# A helical minibinder against ribosome-binding factor A

The starting design was a 72-residue minibinder that laid its first helix across ribosome-binding factor A from *Fervidobacterium nodosum*.

Target sequence: MKQEYKLKMLESEIRKVLSEALMEMKDPNIDPMKSLITISRVEVSKDKRYADVYVSVLGDEAKRKDVVNYFEQKKGYFRTYVAKNIRMYTAPELRFKEDKGIEATVRIGQLLDSIKESQKGDDNK

Starting binder sequence: DAERAYALAVATHQFLNKLDIYLDYLGILQAALADDDDGDDRRDARRKIRRTKRQIRADTRDFIRDYRAITA

Modelled complex:
Amino acid sequence: MKQEYKLKMLESEIRKVLSEALMEMKDPNIDPMKSLITISRVEVSKDKRYADVYVSVLGDEAKRKDVVNYFEQKKGYFRTYVAKNIRMYTAPELRFKEDKGIEATVRIGQLLDSIKESQKGDDNK
Amino acid sequence: DAERAYALAVATHQFLNKLDIYLDYLGILQAALADDDDGDDRRDARRKIRRTKRQIRADTRDFIRDYRAITA
Repeated sequence: MKQEYKLKMLESEIRKVLSEALMEMKDPNIDPMKSLITISRVEVSKDKRYADVYVSVLGDEAKRKDVVNYFEQKKGYFRTYVAKNIRMYTAPELRFKEDKGIEATVRIGQLLDSIKESQKGDDNK
Repeated sequence: DAERAYALAVATHQFLNKLDIYLDYLGILQAALADDDDGDDRRDARRKIRRTKRQIRADTRDFIRDYRAITA
């Protein structure tokens, strides 16, 4: 149980850090699409050697494979960013994958509704 | 007008995506905190929770500012 939470926490930290890495990347080939790209899920292998990183693209699902291929070409940048920003023995190898991600779109709609309710009652915490 | 609607949609998607990532992280930290009896681990988790909440507040303020600028 504690080990399961540690793995899930690592997965969530990698997802957070990779999203930050994407926003900080300066590359004209990806800059117009950054705001449409979602890192929707990260799955770390039990031995922590690999992290499967699922990527989706809002509104242009046809370009999802091209975006994944771009991330694979830049995986050294992303792995280095993870190693610098998360304390661990060895950063996992990153494997970027397409997310078929219809649930991610629904989840975002639900979060927007939650924000509207929070703004009525609690806008600071 | 179409340019302002597009800019708003992009800004909103970006914000909700970051919010989803941070809320997922908070949920995991809070579940781990509830199950951990090590004092140093608990203090570390609380510190991460506080930092993440601070990030959410900052991103929310930035989004509200952007929203107002786009829709003015």

All structures and effects on binding described here were computed, and are presumably plausible estimates from a structure prediction model, not measurements.

Early in that helix, binder His13, Gln14 and Asn17 met a patch formed by target Ser35, Leu36, Thr38 and Leu58, while binder Leu16 rested against target Ile108, Leu111, Leu112 and Ile115. Midway along, binder Asp20 formed a salt bridge with target Arg15, and binder Ile21, Tyr22 and Tyr25 gathered around target Lys16. The far end of the helix covered target Tyr5, Lys8 and Met9. From the second helix, binder Lys48 paired with target Glu13.

In each round, replacements were made in the parent sequence, the best binder up to that point, and the variant was compared with it.

## The first helix and the loop beyond it

Assuming the binder acquired p.Thr12Trp/p.Leu16Phe, the complex was predicted to be about as stable as before. Binder Thr12 had only grazed target Leu112, whereas Leu16 had sat in the target's aliphatic patch. Neither aromatic replacement found a lasting partner, although binder Asp24 gained a hydrogen bond to target Ser12. Larger hydrophobic groups thus brought no extra packing, and the parent sequence was retained.

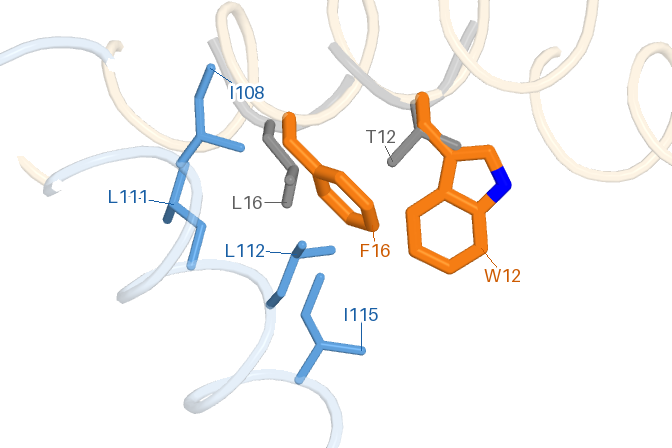
The p.Thr12Trp/p.Leu16Phe replacements near target Ile108, Leu111, Leu112 and Ile115, with old side chains in gray, new ones in orange and target residues in blue. Throughout, dashed lines are the polar contacts of just the one model drawn; the text goes by what most predictions agree on, which may be fewer bonds.

As for p.Asp36Thr in round 2, the modelled binder ended up binding about as well as before. Neither side chain at this loop position engaged the target consistently, which may explain why removing the charge mattered little. Binder Leu16 lost its contact with target Leu111, and the variant was set aside.

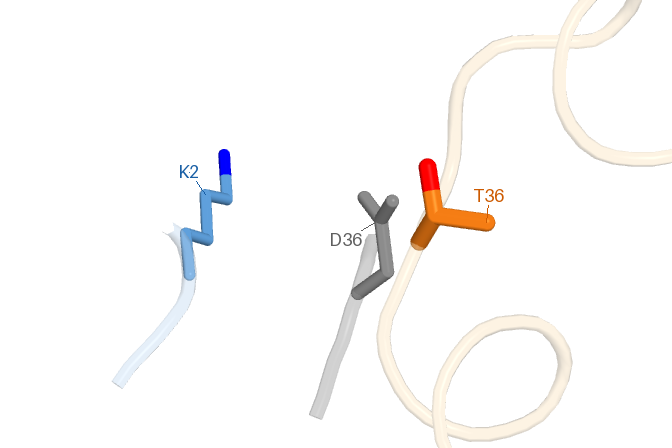
The p.Asp36Thr replacement, shown with target Lys2.

For the p.Asp20Tyr variant of round 3, binding was expected to be weaker than that of the parent sequence. Binder Asp20 had paired with target Arg15 and touched Leu111. The variant could not be placed reliably, so its contacts were unknown, but losing the negative charge beside an arginine was a plausible cause.

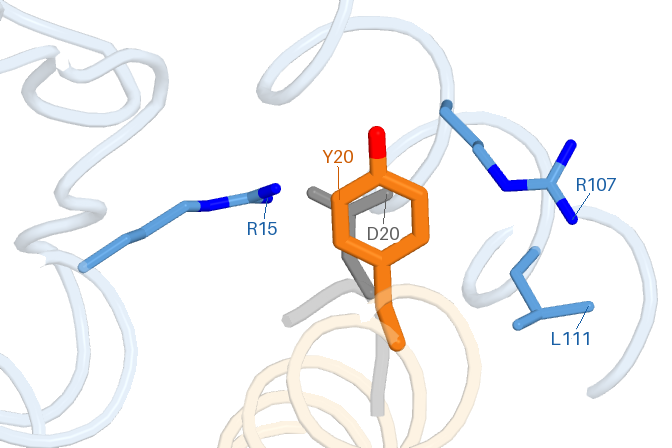
The p.Asp20Tyr replacement, shown with target Arg15, Arg107 and Leu111.

When p.Asn17Met was applied in round 4, predicted binding stayed flat. Methionine preserved the asparagine's packing against target Thr38 and also reached Ile108, while binder Asp24 gained a hydrogen bond to target Ser12. These additions gave no evident advantage, and the parent sequence stood.

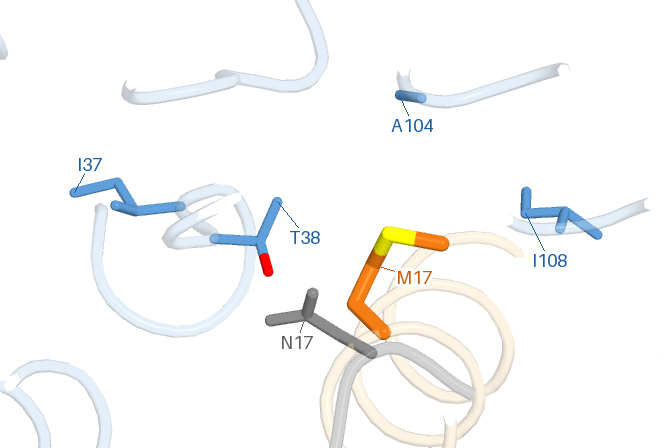
The p.Asn17Met replacement among target Ile37, Thr38, Ala104 and Ile108.

## The amino-terminal turns and the central face

Per the model, p.Asp1Ser/p.Ala9Leu in round 5 probably raised affinity for the target. Neither the binder's first residue nor helical position 9 held a persistent target contact before or after, so the contacts did not explain the gain. Both replacements entered the parent sequence, their separate contributions unknown.

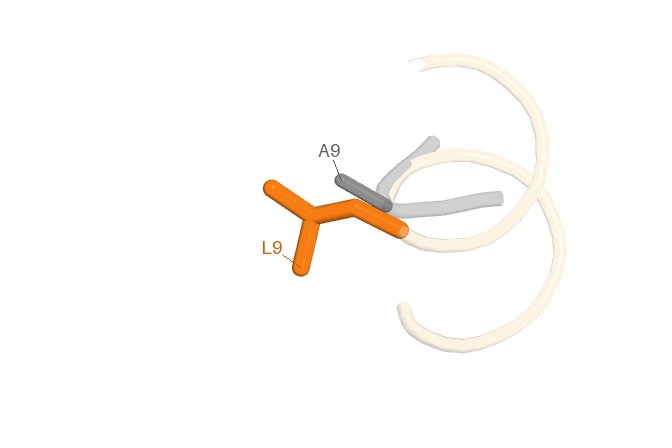
The p.Ala9Leu replacement, with no target residue near enough to be drawn.

Once the binder acquired p.Leu16Arg/p.Ile21Val in round 6, the complex was predicted to be less stable. Binder Leu16 had lain against target Leu111, Leu112 and Ile115, and arginine kept none of that packing. Valine, like isoleucine, still touched target Arg15 and Lys16. A charge beside the aliphatic patch may have been unfavorable, although the smaller valine could also have contributed.

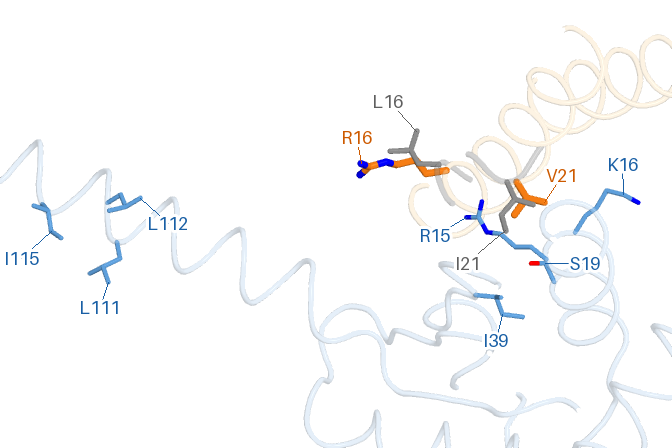
The p.Leu16Arg/p.Ile21Val replacements, with target residues including Arg15, Lys16, Leu111, Leu112 and Ile115.

As for p.Asp20Ala/p.Ile21Lys in round 7, the binder ended up with far worse predicted binding. In the parent sequence, Asp20 now bridged target Arg15 and Arg107, and binder Ile21 leaned on target Arg15 and Lys16. No trustworthy arrangement emerged for the variant. Removing an acid and adding a base presumably suited this positive surface poorly.

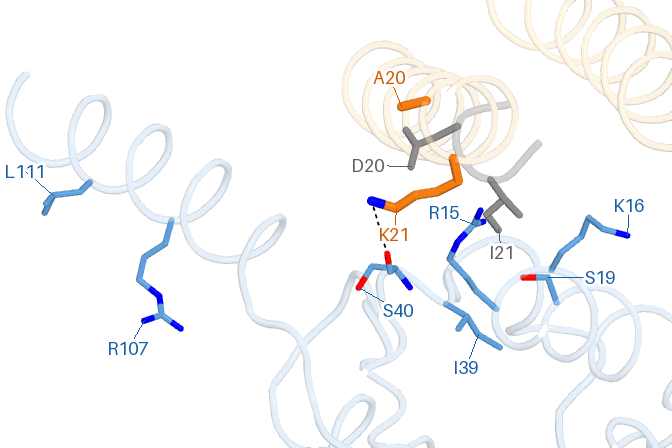
The p.Asp20Ala/p.Ile21Lys replacements, with target residues including Arg15, Lys16 and Arg107.

For the p.Val10Trp/p.Tyr25Trp variant of round 8, binding was expected to be far weaker than that of the parent sequence. Binder Val10 had touched target Leu36. Binder Tyr25 had lain across target Ser12, Glu13 and Lys16, hydrogen bonding to Glu13 and, through its backbone, to Ser12. The variant's placement was uncertain, but bulky indole rings may have been hard to accommodate.

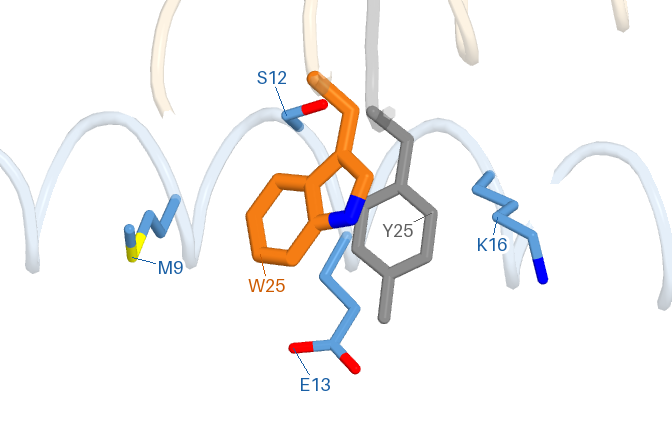
The p.Tyr25Trp replacement, shown with target Met9, Ser12, Glu13 and Lys16.

When p.Val10Trp was applied alone in round 9, predicted binding went down. Again the complex could not be modelled with confidence, perhaps because tryptophan was too large for the valine's place beside target Leu36. The loss was smaller than in the preceding round, suggesting that tryptophan at binder position 25 had added a penalty of its own.

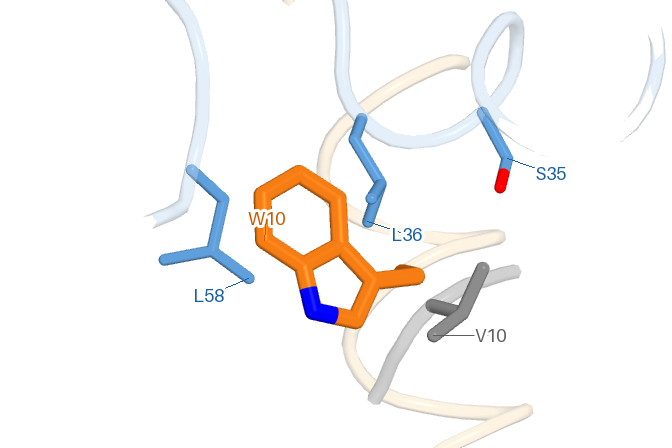
The p.Val10Trp replacement near target Ser35, Leu36 and Leu58.

According to the model, p.Asp20Leu in round 10 probably lowered affinity. The salt bridges to target Arg15 and Arg107 disappeared, leucine formed no stable contact in their place, and binder Leu16 parted from target Leu112. Because leucine roughly resembles aspartate in shape, the result pointed to the carboxylate as the useful feature. The parent sequence remained that of round 5.

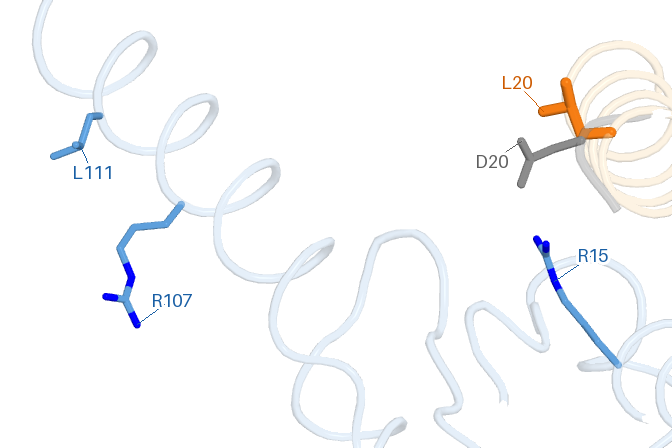
The p.Asp20Leu replacement, shown with target Arg15, Arg107 and Leu111.

## Along the target's amino-terminal helix

Assuming the binder acquired p.Asp24Glu/p.Asp36Thr in round 11, the complex was predicted to be far more stable. Binder Asp24 had scarcely reached target Ser12 and Arg15. Glutamate, longer by a methylene group, formed a hydrogen bond with the serine and a salt bridge with the arginine. Binder position 36 touched target Met1 both before and after, while binder Tyr22 lost its hydrogen bond to target Glu20.

Since p.Asp36Thr alone had been neutral, albeit in an earlier parent sequence, the added reach of Glu24 was the likelier source of the gain. Both replacements were carried forward.

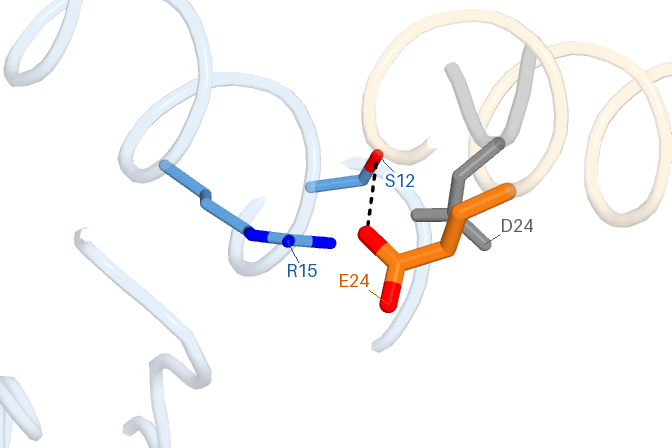
The p.Asp24Glu replacement beside target Ser12 and Arg15.

As for p.Ala45Leu in round 12, the modelled binder ended up binding about as well as before. Alanine on the second helix had made no lasting target contact, whereas leucine reached target Met1 and Met9. Losses elsewhere may have offset this: binder Asn17 gave up a hydrogen bond to target Thr38, and binder Asp20 and Ala32 ceased packing against target Arg107 and Met1, respectively. The replacement was not kept.

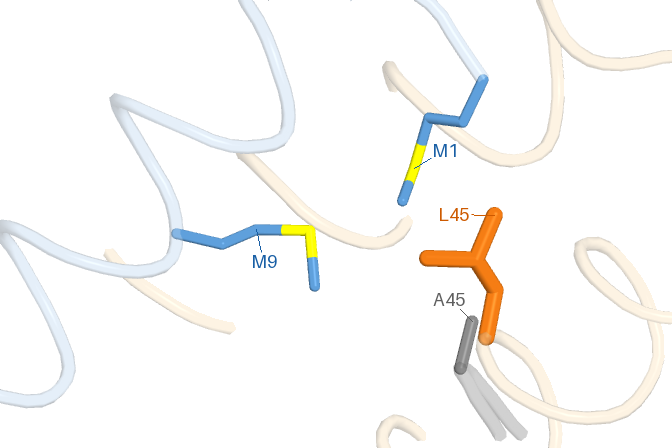
The p.Ala45Leu replacement beside target Met1 and Met9.

For the p.Tyr22Asn variant of round 13, binding was expected to be stronger than that of the parent sequence. The tyrosine had rested on target Lys16, which asparagine only brushed, so no new contact accounted for the improvement. Possibly a small polar group suited this site better than a ring that had already lost its hydrogen bond. Asn22 joined the parent sequence.

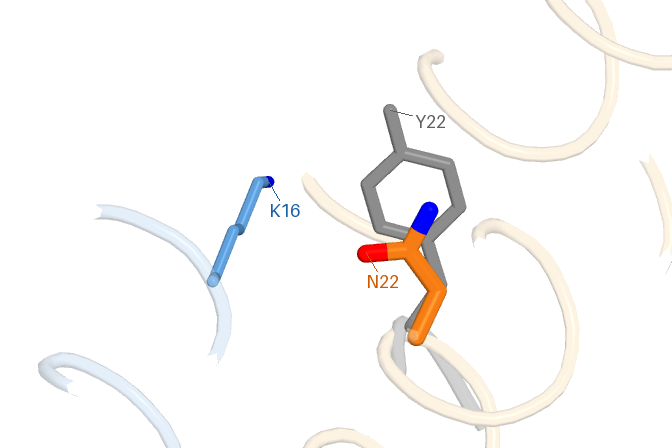
The p.Tyr22Asn replacement beside target Lys16.

When p.Tyr6Arg/p.Tyr25Leu was applied in round 14, predicted binding fell steeply. Binder Tyr25 had covered target Met9, Ser12 and Glu13 and hydrogen bonded to the glutamate, whereas leucine merely skimmed Met9 and Ser12. Arginine at binder position 6 lost a marginal contact with target Leu36. Binder Lys48 and Thr36 also parted from target Glu13 and Met1, although binder Leu16 regained target Leu111. Losing Tyr25 seemed the likelier cause, but the replacements were not separated.

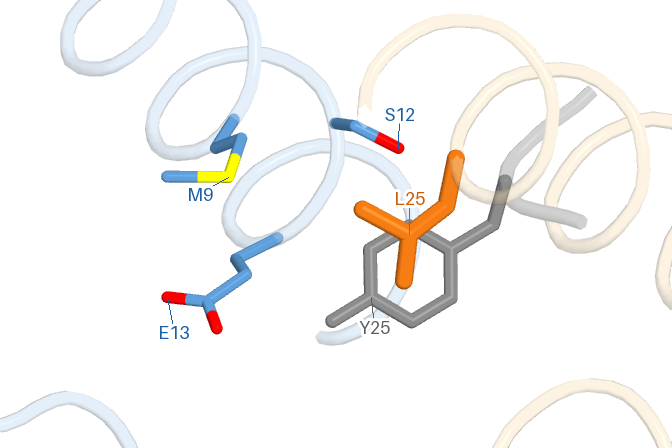
The p.Tyr25Leu replacement, shown with target Met9, Ser12 and Glu13.

Per the model, p.Tyr25Asn/p.Ala31Ile in round 15 probably lowered affinity greatly. Asparagine hydrogen bonded to target Ser12 and Glu13 but lacked the ring's packing, and isoleucine settled against target Tyr5, which alanine had hardly reached. Binder Glu24 lost its bond to target Ser12, and binder Ala32 left target Met1 and Tyr5. Hydrogen bonds alone apparently could not substitute for tyrosine, though the bulkier Ile31 may also have disturbed its neighbors.

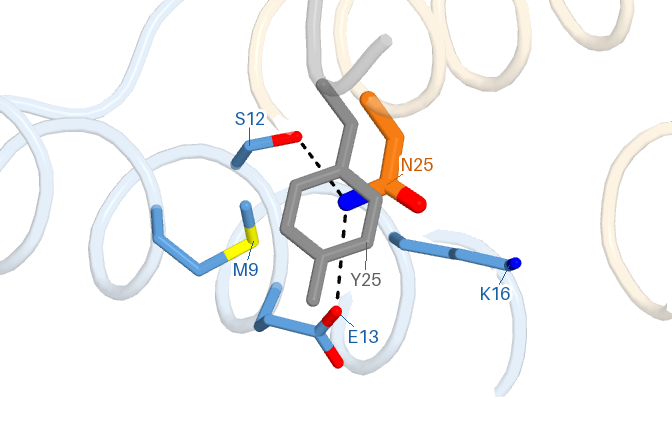
The p.Tyr25Asn replacement, shown with target Met9, Ser12, Glu13 and Lys16.

## The target's strand and flanking helices

Once the binder acquired p.Asn17Gln/p.Asn22Trp in round 16, the complex was predicted to be far less stable. Glutamine still lay against target Thr38 but exchanged the hydrogen bond there for one to the backbone of target Ile39. Tryptophan restored packing on target Lys16, and binder Leu16 picked up target Leu111. The contacts did not readily explain so large a loss. A penalty for a ring at position 22 would agree with round 13, but neither replacement was isolated.

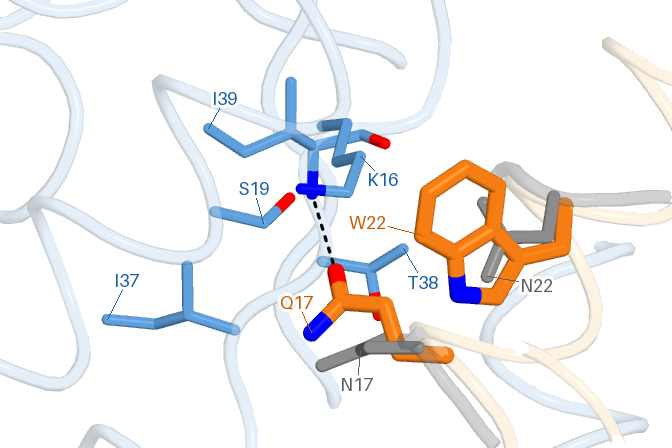
The p.Asn17Gln/p.Asn22Trp replacements near target Lys16, Thr38 and Ile39, with the old binder superimposed on the new pose.

As for p.Asp20Glu/p.Ala32Gly in round 17, the modelled binder ended up binding worse. Glutamate kept the salt bridge to target Arg15 but not to Arg107. Binder Ala32 had nestled against target Met1 and Tyr5, whereas glycine only grazed Tyr5 and Met9. The binder shifted: its Tyr25 traded target Met9 for Lys16, its His13 lost a hydrogen bond to target Thr38, and its Asp35 lost a salt bridge to target Lys2. Either the longer acid or glycine's tendency to loosen helices could have been responsible.

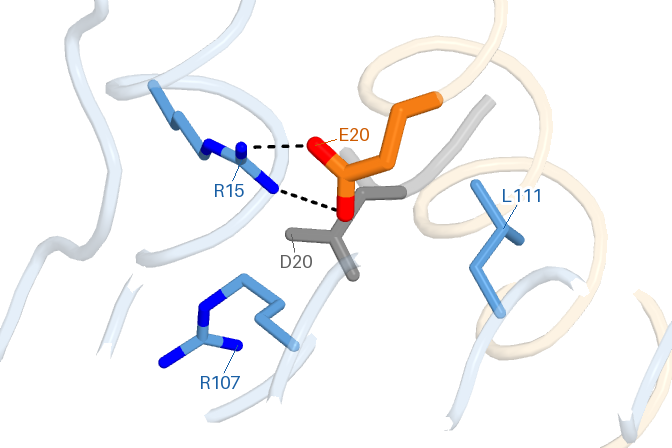
The p.Asp20Glu replacement, shown with target Arg15, Arg107 and Leu111.

For the p.Tyr25Arg variant of round 18, binding was expected to be weaker than that of the parent sequence. Arginine formed a salt bridge with target Glu13, but binder Lys48 lost its own, and the tyrosine's packing over target Met9, Ser12 and Glu13 vanished. Binder Thr36 and Asp41 also stopped packing against target Met1, and new contacts with target Tyr5, Leu111 and Leu112 did not compensate. The ring's broad surface appeared more useful here than a complementary charge.

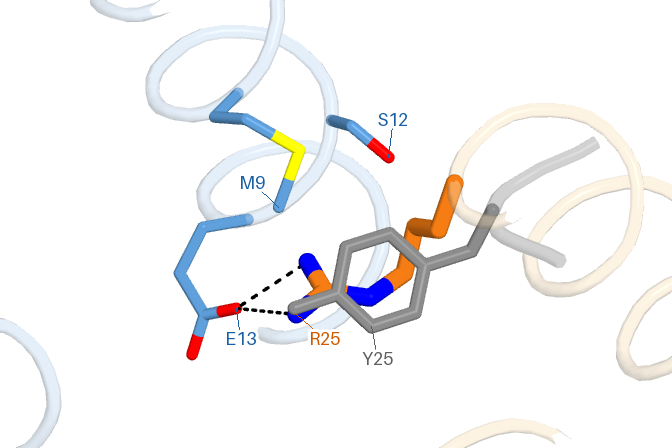
The p.Tyr25Arg replacement, shown with target Met9, Ser12 and Glu13.

When p.His13Pro/p.Leu16Tyr was applied in round 19, predicted binding went down. Proline retained the histidine's contact with target Leu58, but neither its packing on Leu36 nor its hydrogen bonds to Thr38 and the Ser35 backbone. Binder Asn17 also lost hold of target Thr38. Tyrosine met target Arg107, Ile108 and Leu111, where leucine had met Ile108 and Leu112. Proline lacks polar side-chain groups and tends to distort helices, making it a likely cause, though the tyrosine could not be excluded.

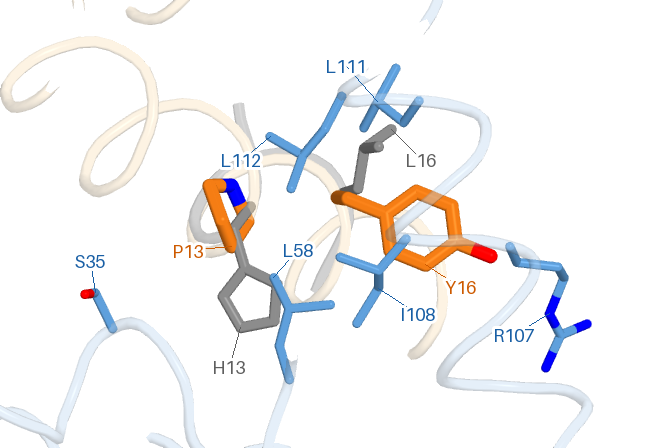
The p.His13Pro/p.Leu16Tyr replacements near target Ser35, Leu58, Arg107, Ile108, Leu111 and Leu112, with the old binder superimposed on the new pose.

## The interface as a whole

The best design was that of round 13, which carried p.Asp1Ser/p.Ala9Leu/p.Tyr22Asn/p.Asp24Glu/p.Asp36Thr. It was predicted to bind far better than the starting design, and its interface, in which binder Leu9 now touched target Leu58, was modelled with confidence.

Final binder sequence: SAERAYALLVATHQFLNKLDINLEYLGILQAALADTDDGDDRRDARRKIRRTKRQIRADTRDFIRDYRAITA

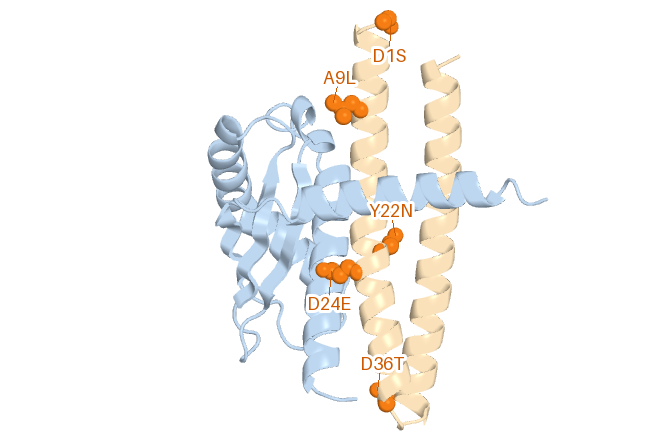
The whole final complex, with the target in pale blue, the binder in pale orange and side chains that differ from the start as orange spheres.

The predictions favored a helix presenting acids of suitable length to the target's arginines: aspartate at binder position 20 for Arg15 and Arg107, and glutamate at 24 for Arg15 and nearby Ser12. They also favored tyrosine at 25, which combined packing over target Met9 and Ser12 with a hydrogen bond to Glu13.

Around this center, the preferred binder kept His13 and Asn17 for hydrogen bonds near target Thr38, Leu16 against the aliphatic patch, Ile21 against target Arg15 and Lys16, and Ala32 against target Met1 and Tyr5. Support for these was less direct, since most changed only in pairs, and variants bearing Phe16 or Met17 were tolerated. Position 22 fared better with a small polar residue than with a ring.

The predictions argued against removing the charge at binder position 20, replacing Tyr25 or placing tryptophan at 10 and, more tentatively, against bases at 16 or 21, proline at 13 and glycine at 32. Extra hydrophobic contact from position 17 or 45 brought no predicted benefit by itself.